The target was an NAD(P)-dependent oxidoreductase from Gammaproteobacteria.

Target sequence: MMASLPSLGFAGVGLMGLPMCQRLLAAGYPLTVWNRNPAKCAPLVEAGARQVATPAELCQHADVVMLCLADTSVVREVVFGAAGIAQGAKSGQLLVDFSSLEPTATREMATALVSQTGMSWLDAPVSGGVVGAEAGSLAVMVGGETADLERVRPVLLSLGQRVTHMGAVGAGQVTKACYQMIV

Starting binder: SVEEELMKVEDEFFREAAQLFKFAEALGYNEKEEKKARKLIRALARIYRRRYEEILRKAAEENQ

In silico complex, binder last:
């Protein structure tokens, strides 16, 4: 008997988020989605995803809530704003943030989320662009606790071939910023 | 292939960066040590950028 797949939530169905979600659905994960512009979720709903009206509602349907959003201010609003993820989060849930953000702000938000709700945070910025997201060949640079990473490693491997644990929360964001200097 | 060589350079960078974070954590990671680790990883990136560029340059020369 194969263990049941974790239920996933995903906020941010943009150029990167859409193909990432399509890969997660194709891999068989139960998926609940939210986007600021709700029309962007239509292709995912047609493919079998659940759509919710607020970020907080993602937490009602998901063991792991994933983000792929534009910047630090957007992530802060989606997590801590009115009807944000923090309003619905429960102890034992995990947030995985694929967004490229400021490392200091990421550590501050992760600390606040754990303190307020018990929900843990992995920063997991990616590289490979839309093509990599479609092909499942993203590089994923992870900051956070080892146990949290290992819990979601199979999910991350549906999205990218190279998942590297960089260190504590924020280390993924630092690495991403420096990695941009190489490519 | 060129892609395989570029991926090897990137993987070496990720591995080395992870080791620098491990050292910073062992020294009692705080704001001061975090800034030092960030500077070291940035310097490491400049080294790996040169290797990345050299691979691309050699590949371009071999296609002539």
């Amino acid at each position: 008997m194969m263990a049941s797949l974790p239920s996933l939530g995903f906020a941010g169905v943009g150029l990167m988020g859409l193909p990432m979600c399509q890969r997660l659905l194709a891999a068989g994960y139960p998926l609940t989605v939210w986007n600021r512009n709700p029309a962007k979720c239509a292709p995912l709903v047609e493919a079998g995803a659940r759509q919710v009206a607020t970020p907080a509602e993602l937490c009602q349907h998901a063991d792991v809530v994933m983000l792929c959003l534009a910047d630090t201010s957007v992530v802060r609003e989606v997590v801590f704003g009115a009807a944000g993820i923090a309003q619905g989060a429960k102890s034992g849930q995990l947030l995985v943030d694929f967004s490229s953000l400021e490392p200091t702000a990421t550590r501050e938000m992760a600390t606040a989320l754990v303190s307020q709700t018990g929900m843990s945070w992995l920063d997991a910025p990616v590289s490979g662009g839309v093509v990599g997201a479609e092909a499942g060949s993203l590089a994923v640079m992870v900051g956070g606790e080892t146990a949290d990473l290992e819990r979601v490693r199979p999910v991350l491997l549906s999205l990218g071939q190279r998942v590297t644990h960089m260190g504590a929360v924020g280390a993924g964001q630092v690495t991403k910023a420096c990695y941009q200097m190489i490519v | 292939s060129v892609e395989e060589e570029l991926m090897k350079v990137e993987d070496e960078f990720f591995r080395e960066a992870a080791q620098l974070f491990k050292f910073a954590e062992a020294l009692g990671y705080n704001e001061k040590e975090e800034k030092k680790a960030r500077k070291l990883i940035r310097a490491l990136a400049r080294i790996y950028r040169r290797r990345y560029e050299e691979i691309l340059r050699k590949a371009a020369e071999e296609n002539q």

All structures and binding changes described here are computational predictions, not experimental observations.

## Mutant 1

A18V+R38V+R42N in the binder was predicted to impair binding. V18 still lay against target M166, and V38 kept the contact with target V174 while removing a positive charge near target R107. N42, however, only grazed target M181, against which the arginine had rested. That loss may have outweighed any relief of charge repulsion, though the mutations were not separated.

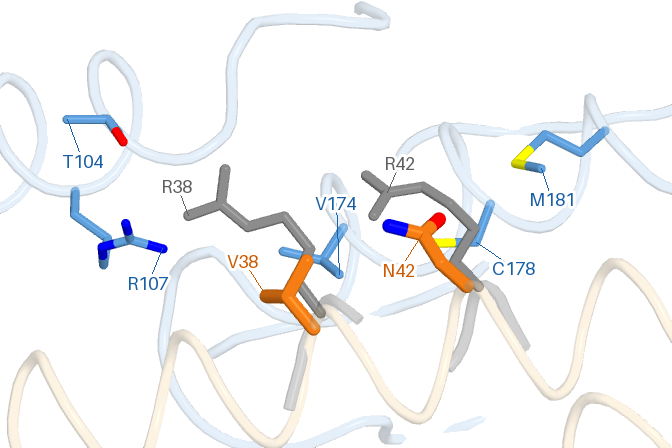
R38V+R42N near target R107, V174, C178 and M181, with old side chains in gray, new ones in orange and target residues in blue. Throughout, dashed lines are the polar contacts of just the one model drawn; some don't hold up in repeat predictions, and the text doesn't count them.

## Mutant 2

E10H+R49K was predicted to be very harmful. H10 preserved the hydrogen bond to target Y179 but, lacking a negative charge, lost the salt bridge to target R162. K49 traded packing against target I182 for a hydrogen bond to the target backbone at M181. Binder F13 and Y52 also lost touch with target C178 and V183, respectively.

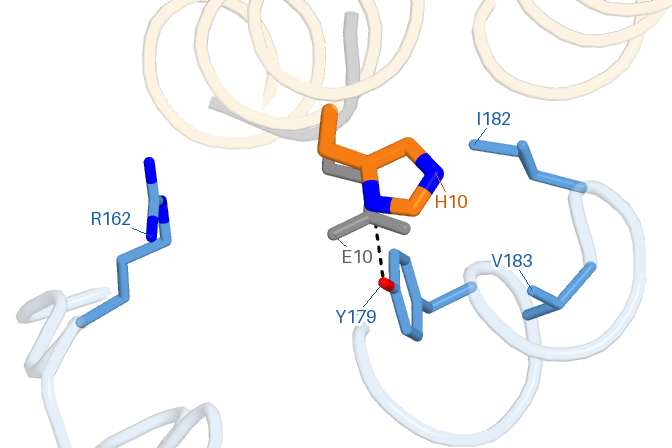
E10H beside target R162, Y179, I182 and V183.

## Mutant 3

On its own, R49Y was predicted to impair binding severely. The arginine, in the binder's second helix, had lain against target I182, and the mutant could not be placed reliably on the target. A rigid aromatic ring may fit poorly where a slender, flexible side chain had been.

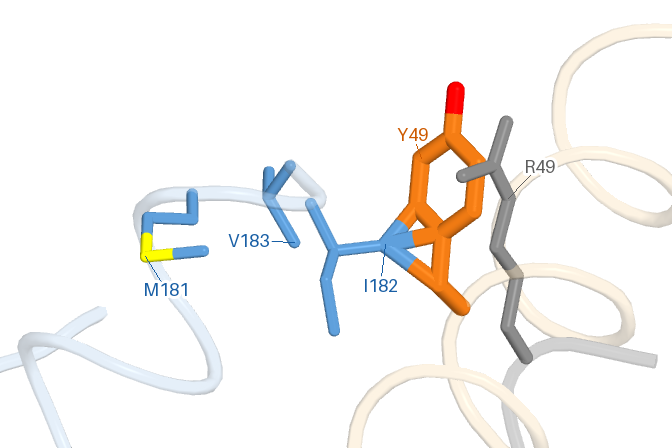
R49Y with target M181, I182 and V183.

## Mutant 4

A large impairment of binding was predicted for F14H+E34K+R42V+R49H, and no dependable complex emerged. F14H put a smaller, polar ring where phenylalanine had nestled among target A139, M141, T164, T175 and Y179. E34K reversed the charge that had paired with target R107, and the other mutations altered side chains facing target M181 and I182. Any of these could have contributed.

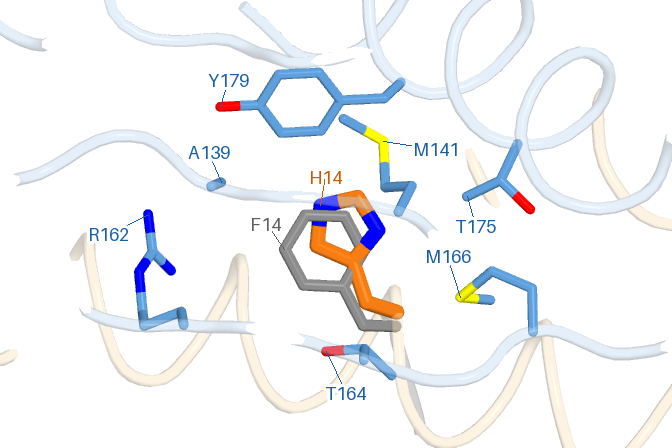
F14H, overlaid on the earlier design's pose, among target A139, M141, T164, T175 and Y179.

## Mutant 5

A18V+A45Q was predicted to do serious harm to binding, and its position on the target was uncertain. Binder A45 had fitted against target C178, M181 and I182, a nonpolar spot that may not suit glutamine's amide. Since mutant 1 had kept a defined interface with A18V, A45Q was the likelier cause.

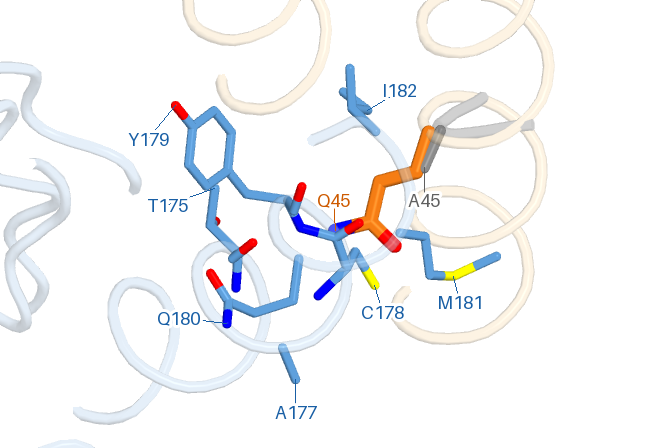
A45Q, superimposed on the earlier design's pose, near target C178, M181 and I182.

## Mutant 6

Together, F14Y+A17K+A18N+E25D were predicted to impair binding greatly. With no trustworthy structure, only the old contacts offered clues. Binder A18 had rested on target M166 and binder A17 had skimmed it, so larger polar residues plausibly suited that surface poorly. F14Y added a hydroxyl in a largely hydrophobic site, and E25D shortened a side chain that had hydrogen-bonded to the backbone of target A168.

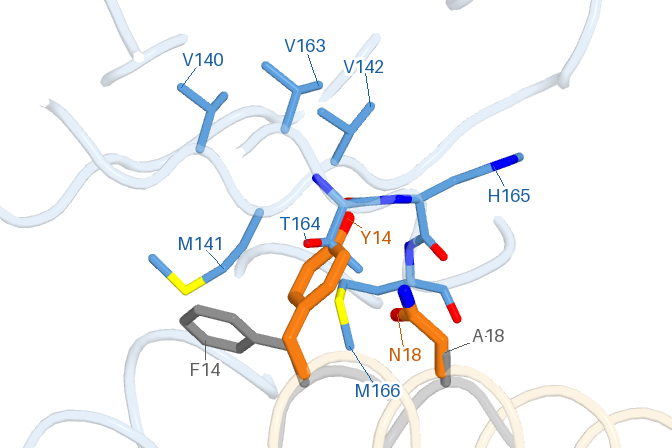
F14Y+A18N, laid onto the earlier design's pose, with target M141, T164, H165 and M166.

## Mutant 7

D11Y+A17L+R38I+R42V was predicted to be highly harmful, with no clear binding arrangement. D11Y removed a carboxylate paired with target R162, while the other mutations placed branched hydrophobic residues at positions facing target M166, V174 and M181. Extra hydrophobicity apparently did not make up for the lost charge pairing or altered fit.

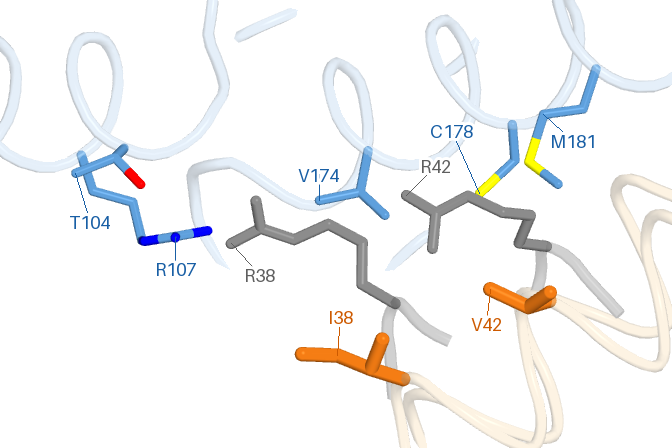
R38I+R42V opposite target R107, V174, C178 and M181.

## Mutant 8

For D11S+F21A, the prediction was sharply impaired binding, and the complex could not be modelled with confidence. Serine could not replace the salt bridge from binder D11 to target R162, and alanine lacked the ring with which binder F21 had covered target M166, A171 and V174. Either loss might have sufficed. The starting design remained the running best.

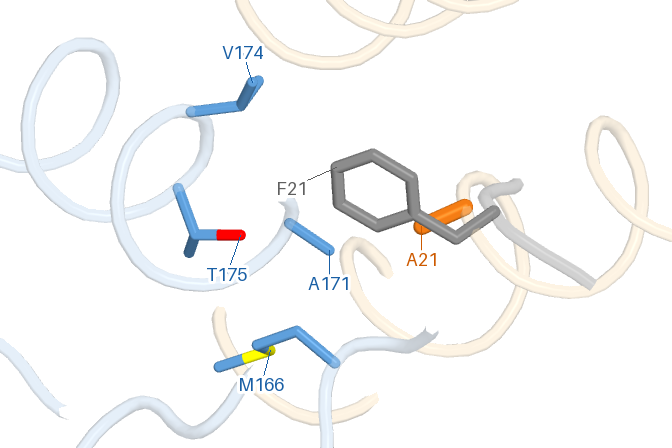
F21A facing target M166, A171, V174 and T175.

## Mutant 9

R42E alone was predicted to improve binding. Glutamate kept the contact with target M181 and also reached target C178, and binder R38 no longer sat close to the like-charged target R107. Better packing and less repulsion were both plausible reasons; the shorter, neutral asparagine in mutant 1 had hardly reached this surface. R42E was carried forward.

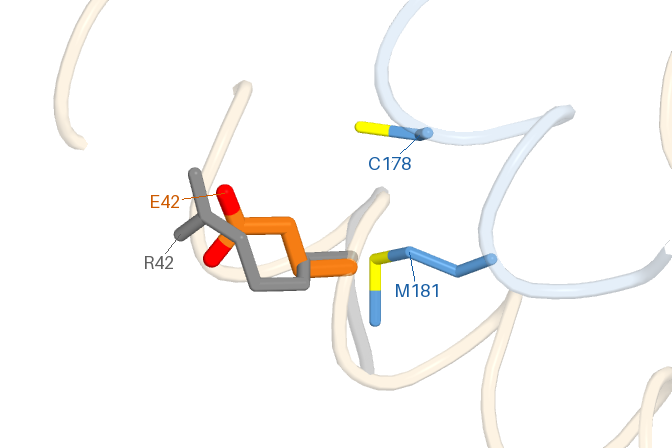
R42E next to target C178 and M181.

## Mutant 10

Added to the running best, E34W+R49K was predicted to be helpful. W34 gave up the salt bridge to target R107 but spread its broad ring over target R107, G170 and V174. K49 hydrogen-bonded to the backbone of target M181 while staying against target I182, and binder Y29 gained contact with target A168. Both mutations were kept. The tolerance of lysine here suggested that E10H had been the main liability in mutant 2.

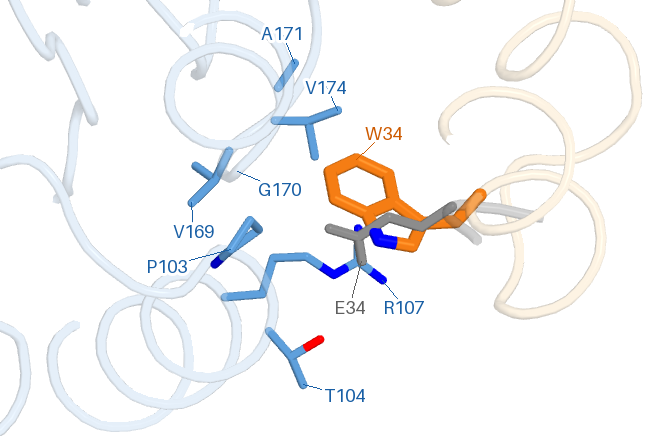
E34W among target R107, G170, A171 and V174.

## Mutant 11

E10D+F14H+E42L+R46S was predicted to impair binding heavily and gave no reliable pose. The shorter D10 may have struggled to reach target R162 and Y179, and F14H again made a hydrophobic anchor more polar, as in mutant 4. Binder E42 and R46 had touched target C178 and M181, respectively, so their replacement could also have mattered.

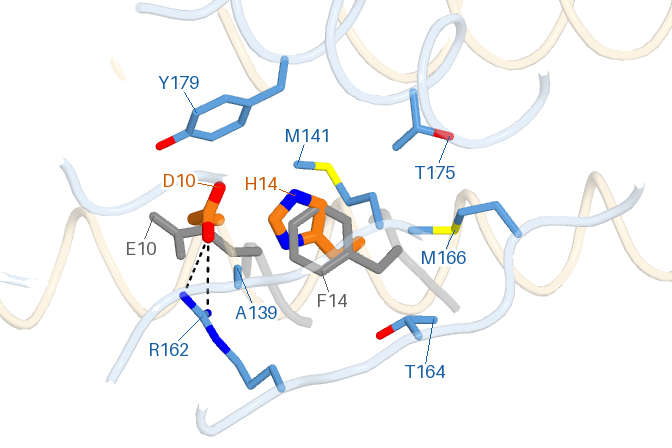
E10D+F14H near target M141, R162, T175 and Y179.

## Mutant 12

Substantial harm to binding was predicted for Y29N+R38V+I41V+Y48D, whose placement was unresolved. In the binder's loop, Y29 had hydrogen-bonded to target R107 and leaned on target A168. The valines shortened side chains facing target V174 and C178. Y48D replaced an aromatic ring against target I182 with a charge, in principle a poor match for isoleucine.

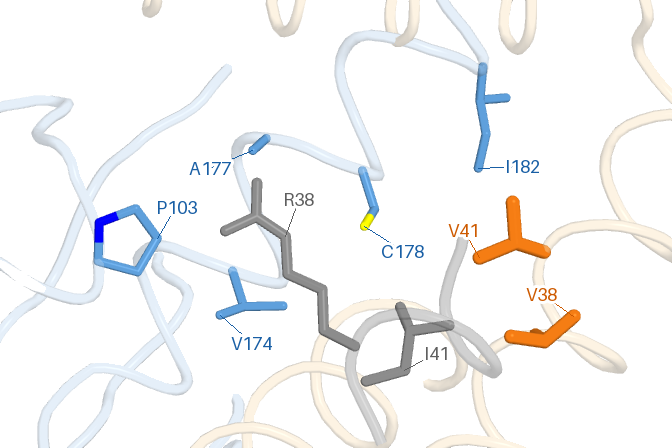
R38V+I41V, overlaid on the earlier design's pose, with target V174, A177 and C178.

## Mutant 13

R38V+L40G+I41V was predicted to improve binding and became the running best. V38 and V41 maintained the contacts with target V174 and C178, binder position 40 had no consistent partner before or after, and binder A45 lost contact with target M181. These contacts did not explain the gain. Because both valines were acceptable here, suspicion for mutant 12 shifted toward Y29N or Y48D.

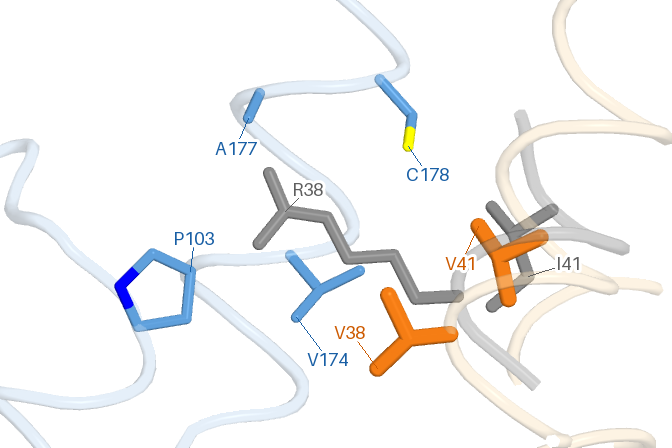
R38V+I41V beside target P103, V174, A177 and C178.

## Mutant 14

M7R+F23E+E25V was predicted to be harmless but no help. R7 still rested against target R162 despite their like charges, and binder position 23 stayed out of steady contact. V25 lost the hydrogen bond to the backbone of target A168, but binder Y29 formed one there, perhaps compensating. The mutations were not kept.

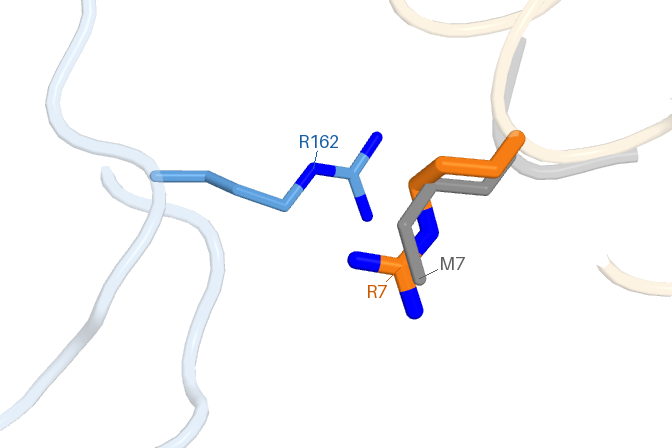
M7R alongside target R162.

## Mutant 15

By itself, M7R was predicted to leave binding essentially unchanged. Like methionine, arginine lay along target R162, so its aliphatic stem may have done the same job, with the nearby binder E10 and D11 offsetting the added charge. The running best retained M7.

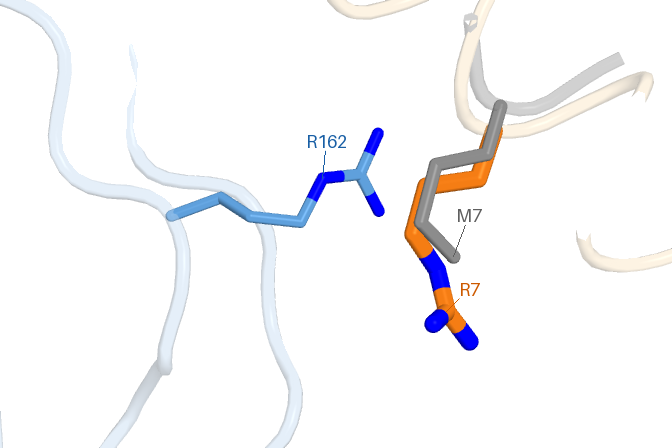
M7R and its target neighbor R162.

## Mutant 16

A45M was predicted to be neither helpful nor harmful and was not carried forward. Methionine kept target C178 and I182 and added target M181, while binder E25 gained packing against target A168. The site thus had room for a longer side chain, hinting that any trouble with glutamine in mutant 5 came from polarity more than size.

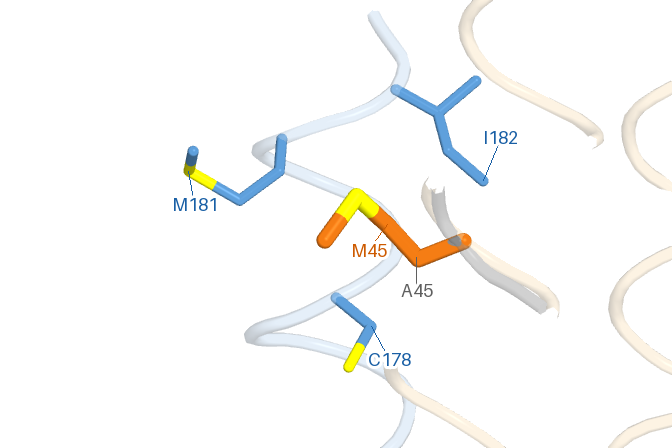
A45M against target C178, M181 and I182.

## Mutant 17

No appreciable change in binding was predicted for V2L+F23E. Both positions lay in the binder's first helix, and neither touched the target consistently before or after mutation. The running best stayed as it was.

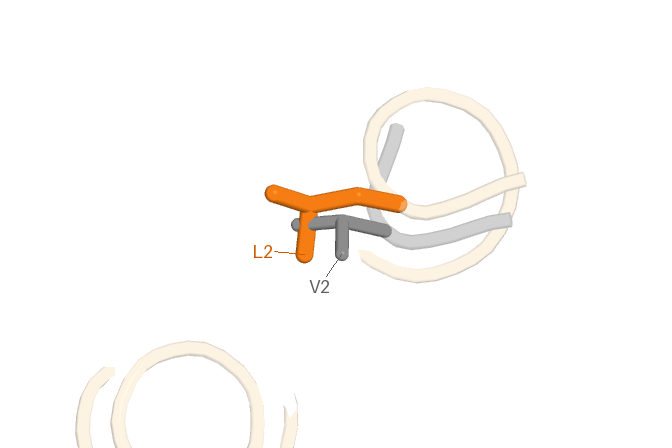
V2L, with no target residue near enough to be drawn.

## Mutant 18

V2L+Q19R+Y29N+N30S was predicted to improve binding and was kept. Binder positions 2, 19 and 30 made no lasting target contact in either form, and N29 only brushed target A168, where tyrosine had packed. The contacts left the improvement unexplained. With Y29N also tolerated, Y48D became the likeliest source of harm in mutant 12.

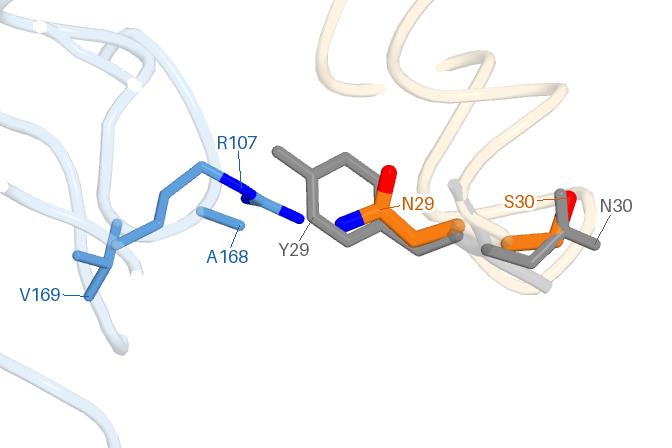
Y29N+N30S near target R107, A168 and V169.

## The final design

Mutant 18 was the overall best, with a confidently modelled interface and greatly improved predicted binding over the start. It carried V2L+Q19R+Y29N+N30S+E34W+R38V+L40G+I41V+R42E+R49K.

Final binder: SLEEELMKVEDEFFREAARLFKFAEALGNSEKEWKKAVKGVEALARIYKRRYEEILRKAAEENQ

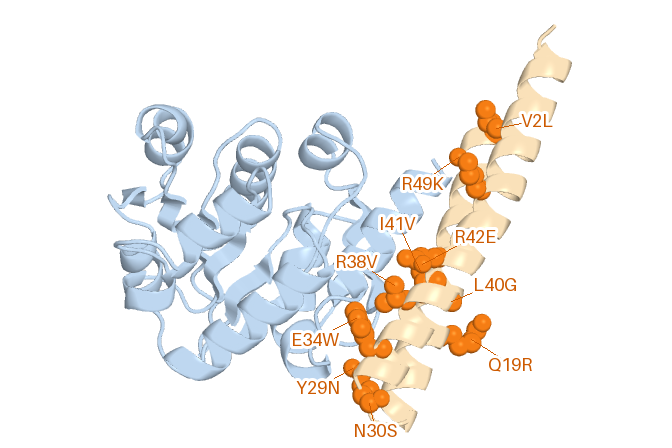
The final complex, with the target in pale blue, the binder in pale orange and side chains that differ from the start as orange spheres.

## What this target wants

On the binder's first helix, the predictions favored acidic residues flanking a hydrophobic face. Binder E10 and D11 paired with target R162, while binder E25 hydrogen-bonded to the target backbone at A168, though it was replaceable in one combination. Between them, binder F13, F14, A18 and F21 covered a target surface including M141, M166, V174, Y179 and I182.

On the second helix, they favored a large aromatic at 34 against target R107 and V174, and valines at 38 and 41 against target V174 and C178, although these arrived only in combinations. Position 45 accepted nonpolar alanine or methionine. Tyrosines at 48 and 52 and a flexible lysine or arginine at 49 surrounded target I182. Glutamate at 42 was the only mutation predicted to help on its own, though it was not a steady contact in the final complex.

The predictions argued most directly against tyrosine at binder position 49. With less certainty, because the mutations came in groups, they also disfavored altering the acids at 10 and 11, making 14 or 45 more polar, removing the ring at 21, and placing aspartate at 48.